The starting design was an antibody Fv set against an HNH endonuclease from Alphaproteobacteria, bridging a short stretch of strands and the loops around them.

Target sequence: MPIRAENRWLYPIDWQQLSGTIRFERAGRRCEQCRRPHLRRVAHLGDGRWWDAEASCWRSDQGKRVSMKAGFTLASVRMTYVVLACAHLDHDPGNSASNNLRALCQRCHMIHDAAEHRWQRWWNAFRLRALRDLYEDPRITRQRDAAS

Starting design: VH: EVQLQESGPSLVKPSQTLSLTCSVTGDSITKWQWSWIRKFPGNKLEYMGYIDEDGDTEYHPSLKSRISITRDTSKNQYYLQLNSVTTEDTATYYCASPALRVWGAGTTVTVSS VL: DIVLTQSPATLSVTPGDSVSLSCRASQSIANFFHWYQQKSHESPRLLIKYATTLESGIPSRFSGSGSGTDFTLSINSVETEDFGMYFCQQNLGDIRTFGGGTKLEIK

Here is the predicted structure of the unmutated complex.
């Protein structure tokens, strides 16, 4: 994911080297959630299951081998190209501690971001409503884990 | 480079347990899936099963009641046990991985009285 | 179980001939299909992965075609080193299966 211009000042000056270390050295060029390989085209079923060609097995969206019993059909097999990006686990680009960083494929990155995007939409709507009655700078505590 | 080597007895009596060892060098056995395959007299290959990077196994249905594949991560070895053998289990046994690109040299096991 | 049926069982040829080996699956396996060669006194060697992709180090006289249920291995101008057993293999399901093999022998 490209860095938004308004957030660039929060990133360390060695961000590209740090991101590369996370993606290629720590993660070994595989998504740290589902294990999809960087710069490879993978077959997948649309529900998170994907074919690991190197290991010759199907994996879940958690990167675990899944059993594909007799009677499995190929009707839903699709192809996607995998690119890893370094994501901030707490959604704070100012926190570049290595335990807050994770190498994620596009699918896992978008799932990770989806809860934050829903919170941001709610916050923006709330803030606009509050402008009529109150000062514009309300401090709002984010509720990250409401849906587990 | 990954290398595999089978070891174990070349002769086993009927009704006994066949036990084989695969020694792996060049990579950790916790990183990949590791397989046992056998070749019968008459040149037929049978995929027997595998152990995955988490230690979970899957076996050929015809062997499921008598096969066990295990590993010792400290020795970087994985093992085949086949119980209650008969003369029909006489074969050359191979260990193999990753993705059946790398094979051991094979070890011939004869089941005979 | 996904059954792979290879034909013919034996194929006798003279070096320089071009040949085709057939493998048929009992159900569609898309391209989760591979070809192996085993020469006398050697371990099996991967030739073609995913039905059509030549494995690194394999001579270009080998090629694969097909998808779904019908697969073909072709050898253009057989060389003396090509004689031996050829096996097809599928890995769509958890348990791989092999075909019965085709023996390529000198005429």
């Amino acid at each position: 994911m490209p860095i938004r211009a308004e957030n660039r000042w929060l990133y360390p000056i060695d961000w590209q080297q740090l991101s590369g270390t996370i993606r290629f050295e720590r993660a070994g060029r595989r998504c740290e959630q589902c294990r999809r390989p960087h710069l490879r085209r993978v077959a997948h079923l649309g529900d998170g299951r994907w074919w690991d060609a190197e290991a010759s097995c199907w994996r879940s969206d958690q990167g675990k081998r899944v059993s594909m019993k007799a009677g499995f059909t190929l009707a839903s097999v699709r192809m996607t190209y995998v690119v890893l990006a370094c994501a901030h686990l707490d959604h704070d680009p100012g926190n570049s501690a290595s335990n807050n960083l994770r190498a994620l494929c596009q699918r896992c990155h978008m799932i990770h971001d989806a809860a934050e995007h829903r919170w941001q939409r709610w916050w923006n709507a709330f803030r606009l409503r509050a402008l009529r009655d109150l000062y514009e700078d309300p401090r709002i505590t984010r509720q990250r884990d409401a849906a587990s | 480079e990954v290398q595999l080597q089978e070891s174990g007895p070349s002769l086993v009596k009927p009704s006994q347990t066949l036990s084989l060892t695969c020694s792996v060098t060049g990579d950790s056995i916790t990183k990949w899936q590791w397989s046992w395959i056998r070749k019968f007299p008459g040149n037929k290959l049978e995929y027997m099963g595998y152990i995955d990077e988490d230690g979970d196994t899957e076996y050929h249905p015809s062997l499921k009641s008598r096969i066990s594949i295990t590993r010792d991560t400290s020795k970087n070895q994985y093992y085949l046990q086949l119980n209650s053998v008969t003369t029909e289990d006489t074969a050359t046994y191979y260990c193999a991985s990753p993705a059946l690109r790398v094979w051991g040299a094979g070890t011939t096991v004869t089941v005979s009285s | 179980d996904i059954v792979l049926t290879q034909s013919p069982a034996t194929l006798s040829v003279t070096p320089g001939d071009s040949v085709s080996l057939s493998c048929r699956a009992s159900q569609s396996i898309a391209n989760f299909f591979h070809w192996y060669q085993q020469k006398s006194h050697e371990s099996p060697r991967l030739l073609i992965k995913y039905a059509t992709t030549l494995e690194s180090g394999i001579p270009s006289r080998f090629s694969g075609s097909g998808s779904g249920t019908d697969f073909t291995l072709s050898i253009n101008s057989v060389e003396t080193e090509d004689f031996g057993m050829y096996f097809c293999q599928q890995n769509l399901g958890d348990i791989r299966t092999f075909g019965g093999g085709t023996k390529l022998e000198i005429k």

Residues are numbered sequentially along each chain, and binder residues are always marked heavy or light. The structures and outcomes that follow are all predictions, with no affinity measurements behind them.

The heavy chain made most of the charged contacts: heavy Asp52 and Tyr50 held target Arg65, while heavy Glu53 and Asp54 paired with other basic residues. Light Phe32, Tyr50, Asn91 and Leu92 covered a hydrophobic patch formed by target Trp51, Trp58, Phe72 and Leu74. Light Asp94 hydrogen-bonded to the target loop at Ser67 and Met68.

The first variant combined heavy Asp52 to Phe, heavy Pro98 to Phe, light Phe32 to Asn and light Arg96 to Lys, and predicted affinity decreased sharply. No reliable pose emerged. The substitutions removed the acid paired with target Arg65 and the ring against target Trp51 and Trp58, but their effects could not be separated.

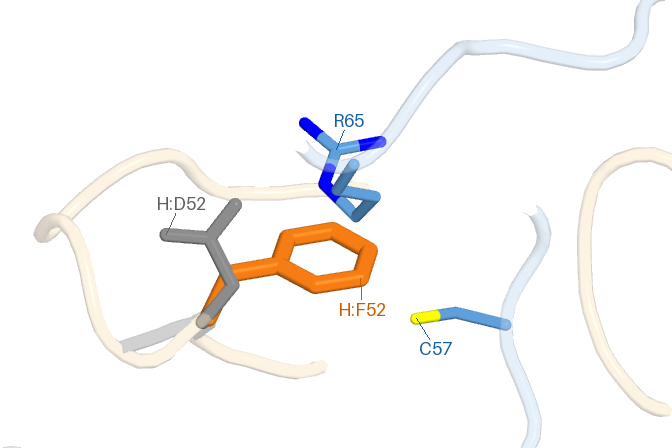
Heavy Asp52 to Phe, laid onto the parent's pose near target Cys57 and Arg65, with the old side chain gray, the new one orange and target residues blue. Dashes in these pictures mark polar contacts in a single prediction; the discussion ignores those that don't recur across predictions.

Heavy Gln33 to Asp, on its own, was predicted to be deleterious. The glutamine had rested on target Cys57, and the variant could not be placed with confidence. In this setting, a shorter, charged side chain may have been a poor replacement for that packing.

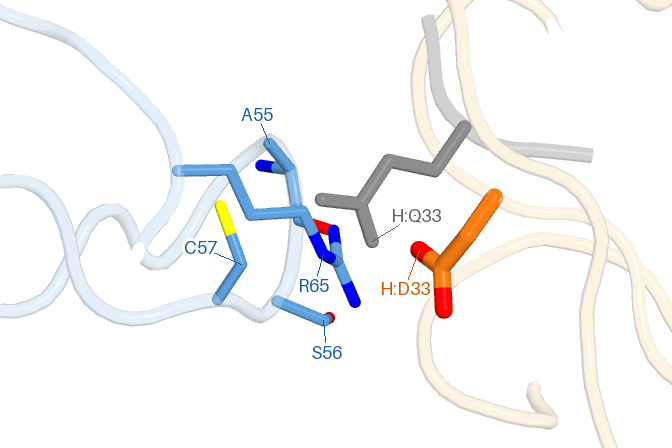
Heavy Gln33 to Asp, with target Ala55, Ser56, Cys57 and Arg65.

Heavy Trp32 to Ser, Asp52 to Gln, Asp54 to Glu and Glu58 to Lys together decreased predicted affinity. The pose was again uncertain. Losing the tryptophan against target Glu54, neutralizing the partner of target Arg65 or putting a lysine near target Lys69 could each have contributed.

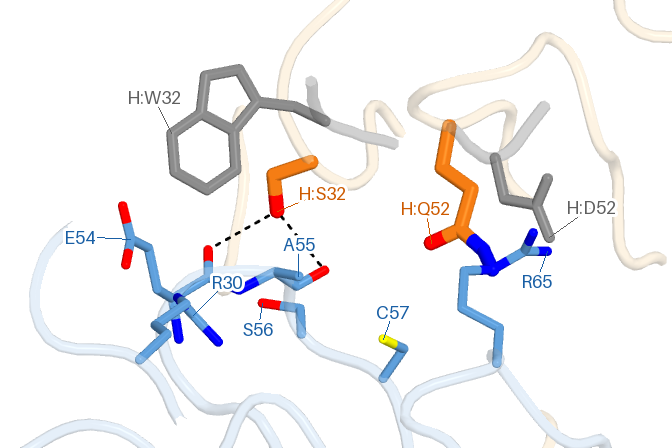
Heavy Trp32 to Ser and Asp52 to Gln, with target residues including Glu54 and Arg65.

With light Asn91 to Ile, predicted affinity increased greatly, and this variant became the parent sequence. Both side chains lay against target Trp51, but isoleucine offered the indole a hydrocarbon surface in place of a polar amide, which probably suited it better. Heavy Ala99 also came into contact with target Ala55.

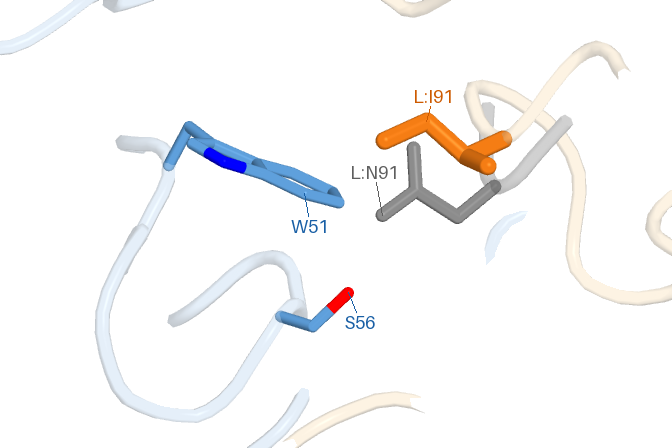
Light Asn91 to Ile, with target Trp51 and Ser56.

Light Ile91 to Leu was predicted to be deleterious, so the isoleucine stayed. Leucine still met target Trp51, and light Tyr50 picked up target Ala53, so the contacts did not explain the decline. The position may favor isoleucine's beta-branched shape as well as its hydrophobicity.

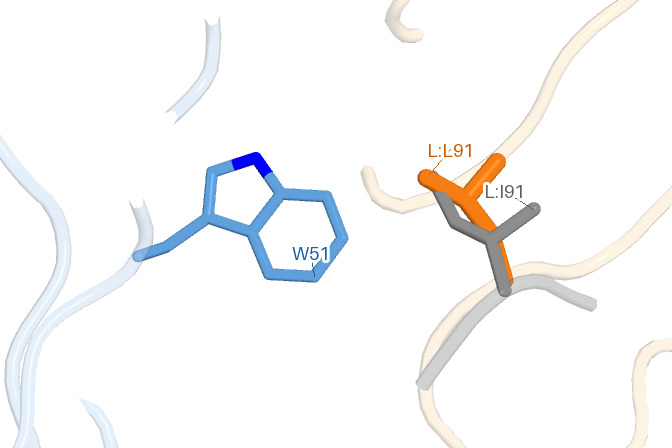
Light Ile91 to Leu, beside target Trp51.

A large decrease in predicted affinity followed heavy Glu58 to His with light Ala30 to Ile, Phe32 to Met and Ile91 to Trp. There was no dependable pose. The light-chain substitutions all bordered the target's hydrophobic patch, and extra bulk or the loss of the phenyl ring may have spoiled the fit, though none was isolated.

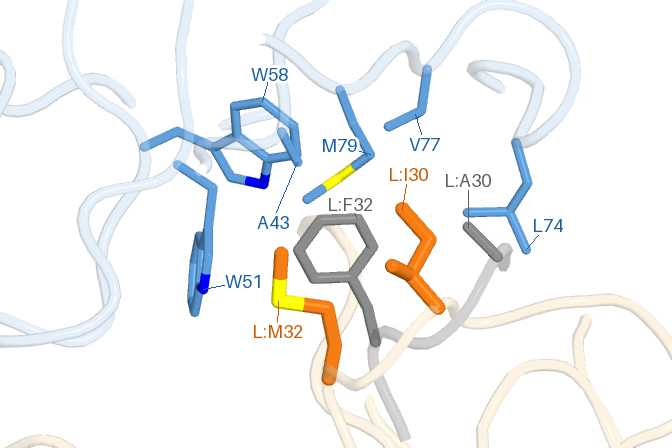
Light Phe32 to Met and Ala30 to Ile, with target residues including Trp51, Trp58, Leu74 and Val77.

Heavy Pro98 to Glu was predicted to be neutral and was not kept. Proline and glutamate each only grazed target Ser56, leaving little to gain or lose.

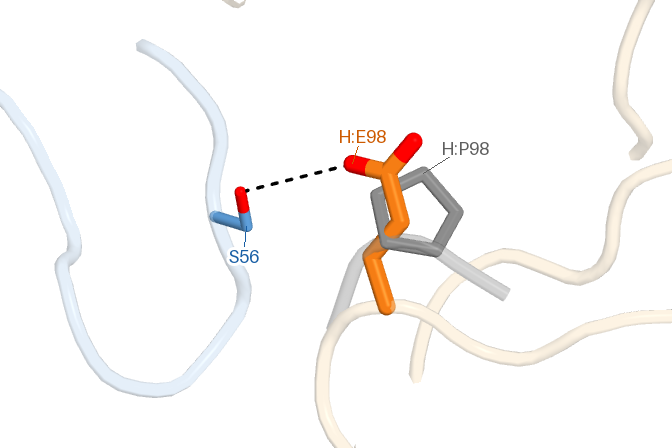
Heavy Pro98 to Glu, near target Ser56.

Light Tyr50 to Arg decreased predicted affinity steeply. The tyrosine had both lain against target Trp51 and hydrogen-bonded to it, whereas the arginine variant had no trustworthy pose. A flexible cation apparently could not replace a rigid ring carrying a hydroxyl.

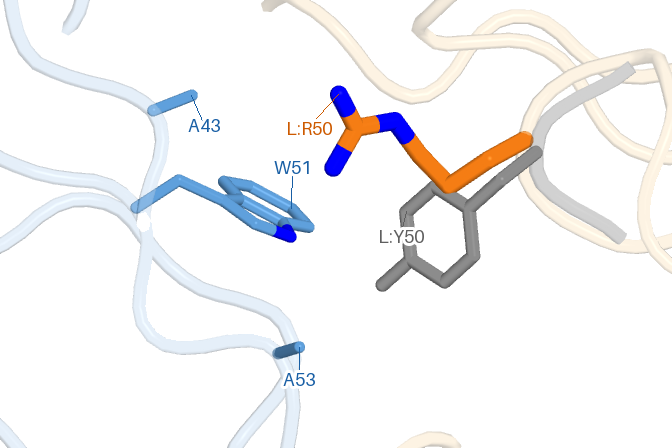
Light Tyr50 to Arg, with target Ala43, Trp51 and Ala53.

Light Phe32 to Ala was predicted to be strongly deleterious. The phenyl ring had spanned target Trp51, Trp58 and Val77, and without it the complex could not be modelled confidently. A methyl group presumably left too much of that surface uncovered.

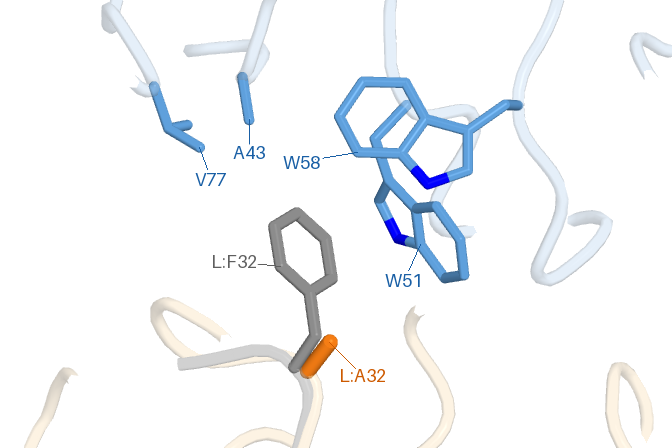
Light Phe32 to Ala, laid onto the parent's pose, with target Ala43, Trp51, Trp58 and Val77.

For light Asp94 to Glu, predicted affinity decreased greatly. Glutamate still touched target Ser67 and bonded to the backbone of target Met68. However, it lost the hydrogen bond to the serine, the packing on the methionine and the main-chain pairing with it. Since the charge was unchanged, the extra methylene probably pushed the two loops out of register.

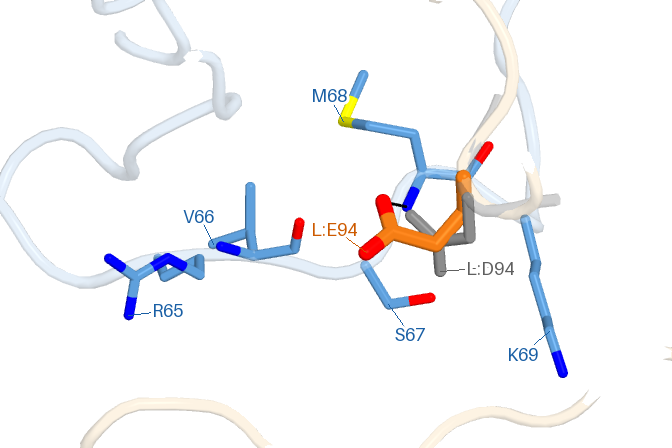
Light Asp94 to Glu, along the target loop from Arg65 to Lys69.

Light Ile29 to Phe left predicted affinity essentially unchanged, and the parent sequence stood. Either residue only brushed target Leu74, so the larger ring added no useful contact.

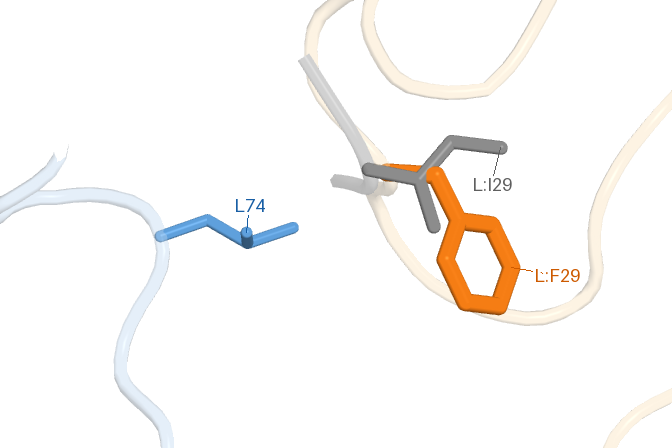
Light Ile29 to Phe, near target Leu74.

Heavy Lys31 to Arg, Gln33 to Asp and Pro98 to Glu, together with light Asn31 to Ser, were predicted to be beneficial, and all were carried forward. Heavy Gln33 had by now come to lie against target Arg65, and aspartate added a salt bridge there, while heavy Asp52 let go of that arginine. Neither chain's residue 31 held a steady contact, and heavy Glu98 remained marginal. Elsewhere, heavy Glu53 paired with target Arg35, light Phe32 reached target Leu74 and light Tyr50 met target Ala53, while light Arg96 lost a hydrogen bond to target Ser56.

The new salt bridge was a plausible contributor but was not isolated. Heavy Asp33 had been deleterious alone in the starting design, so any benefit presumably depended on its surroundings, which now included light Ile91.

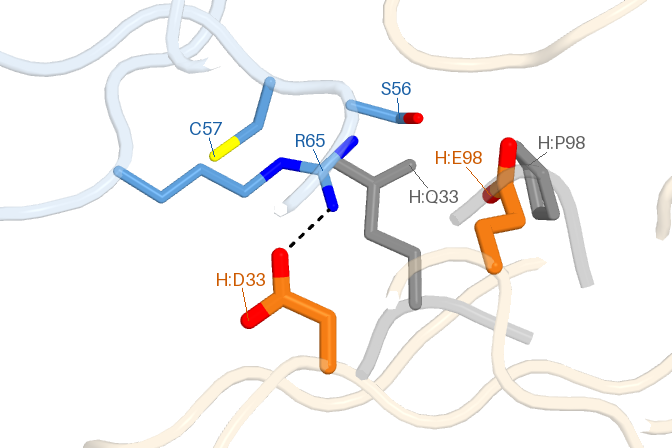
Heavy Gln33 to Asp and Pro98 to Glu, with target Ser56, Cys57 and Arg65.

The combination of heavy Tyr50 to Phe with light Tyr50 to Gly, Leu92 to Ile and Arg96 to Tyr was predicted to be highly deleterious. It gave no convincing pose. The hydroxyl bonded to target Arg65 and the tyrosine on target Trp51 were both removed, and the residues contacting target Phe72, Leu74 and Ser56 changed too. Any relief from removing light Arg96's positive charge near target Arg65 was evidently outweighed.

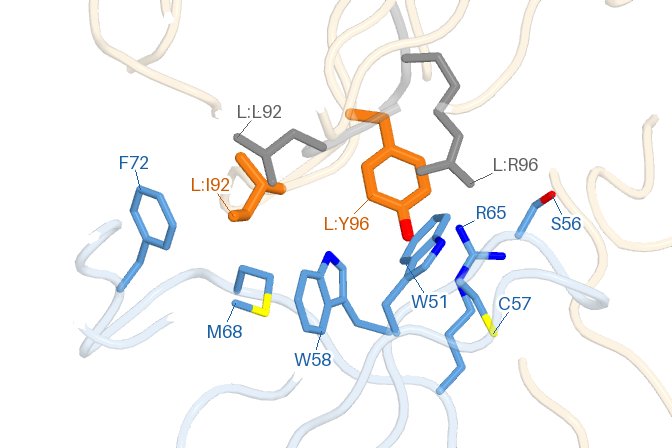
Light Leu92 to Ile and Arg96 to Tyr, with target residues including Ser56, Trp58, Arg65 and Phe72.

Predicted affinity decreased with light Phe32 to Ile. Isoleucine kept target Trp51 but no longer reached target Trp58 or Leu74. Light Leu92 settled against target Trp58 and light Gln27 bonded to the backbone of target Phe72, while contacts from heavy Glu53 to target Arg35 and light Ala30 to target Leu74 disappeared. As with alanine, the side chain seemed too small to cover the patch.

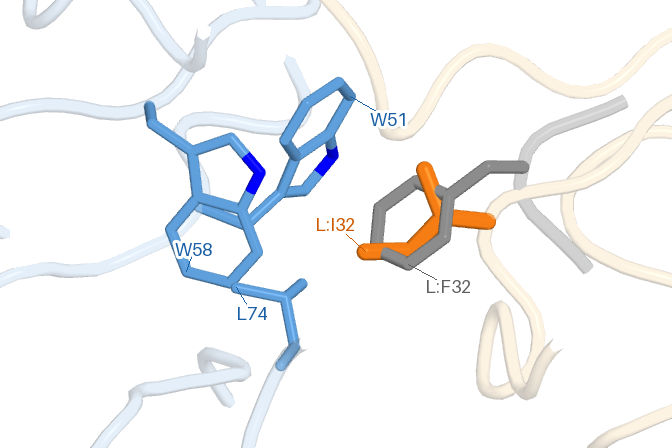
Light Phe32 to Ile, with target Trp51, Trp58 and Leu74.

Light Gly93 to Leu increased predicted affinity and was retained. Glycine had made no steady contact, whereas leucine lay against target Phe72 and Lys69, whose long aliphatic stem can pack against hydrocarbon. Light Phe32 lost target Leu74, and the shifts at light Gln27, Ala30 and Leu92 and heavy Glu53 repeated those of the deleterious light Ile32 variant. The leucine's own packing was therefore the likelier source of the gain.

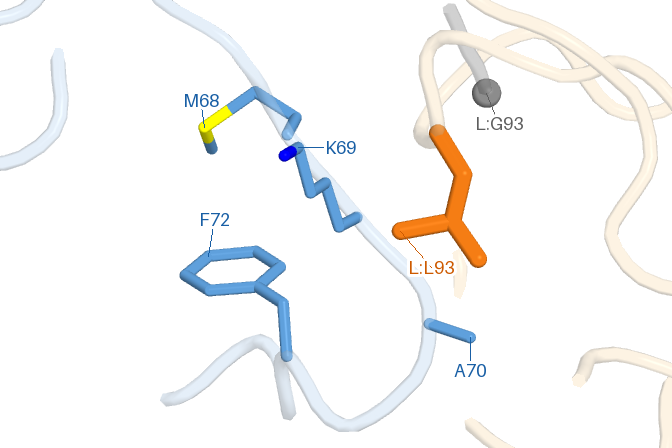
Light Gly93 to Leu, with target Met68, Lys69, Ala70 and Phe72.

This was the best design of the run, with a confidently modelled interface and a predicted affinity far above that of the start. It carried heavy Arg31, Asp33 and Glu98 and light Ser31, Ile91 and Leu93.

Final design: VH: EVQLQESGPSLVKPSQTLSLTCSVTGDSITRWDWSWIRKFPGNKLEYMGYIDEDGDTEYHPSLKSRISITRDTSKNQYYLQLNSVTTEDTATYYCASEALRVWGAGTTVTVSS VL: DIVLTQSPATLSVTPGDSVSLSCRASQSIASFFHWYQQKSHESPRLLIKYATTLESGIPSRFSGSGSGTDFTLSINSVETEDFGMYFCQQILLDIRTFGGGTKLEIK

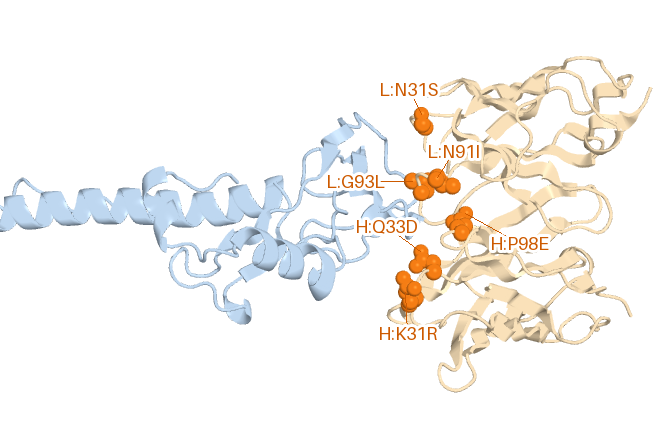
The final complex, with the target pale blue, the binder pale orange and side chains that differ from the start as orange spheres.

The predictions favored, above all, close-fitting cover for target Trp51 and its hydrophobic neighbors. That meant phenylalanine at light 32, tyrosine at light 50 and isoleucine at light 91, with leucines at light 92 and 93 extending the contact over target Phe72. Light 94 favored the short reach of aspartate against target Ser67 and Met68.

The target's basic residues were met by acids in the best model. Heavy Asp33 and light Asp94 paired with target Arg65, supported by heavy Tyr50, while heavy Glu53 and Glu58 paired with target Arg59 and Lys69, respectively. Support for these pairings as requirements was weaker, and heavy Asp33 depended on context.

The predictions argued against shrinking light Phe32, replacing light Tyr50 with arginine, and even the conservative swaps of leucine at light 91 or glutamate at light 94. Single substitutions at the fringe, at heavy 98 and light 29, made little difference.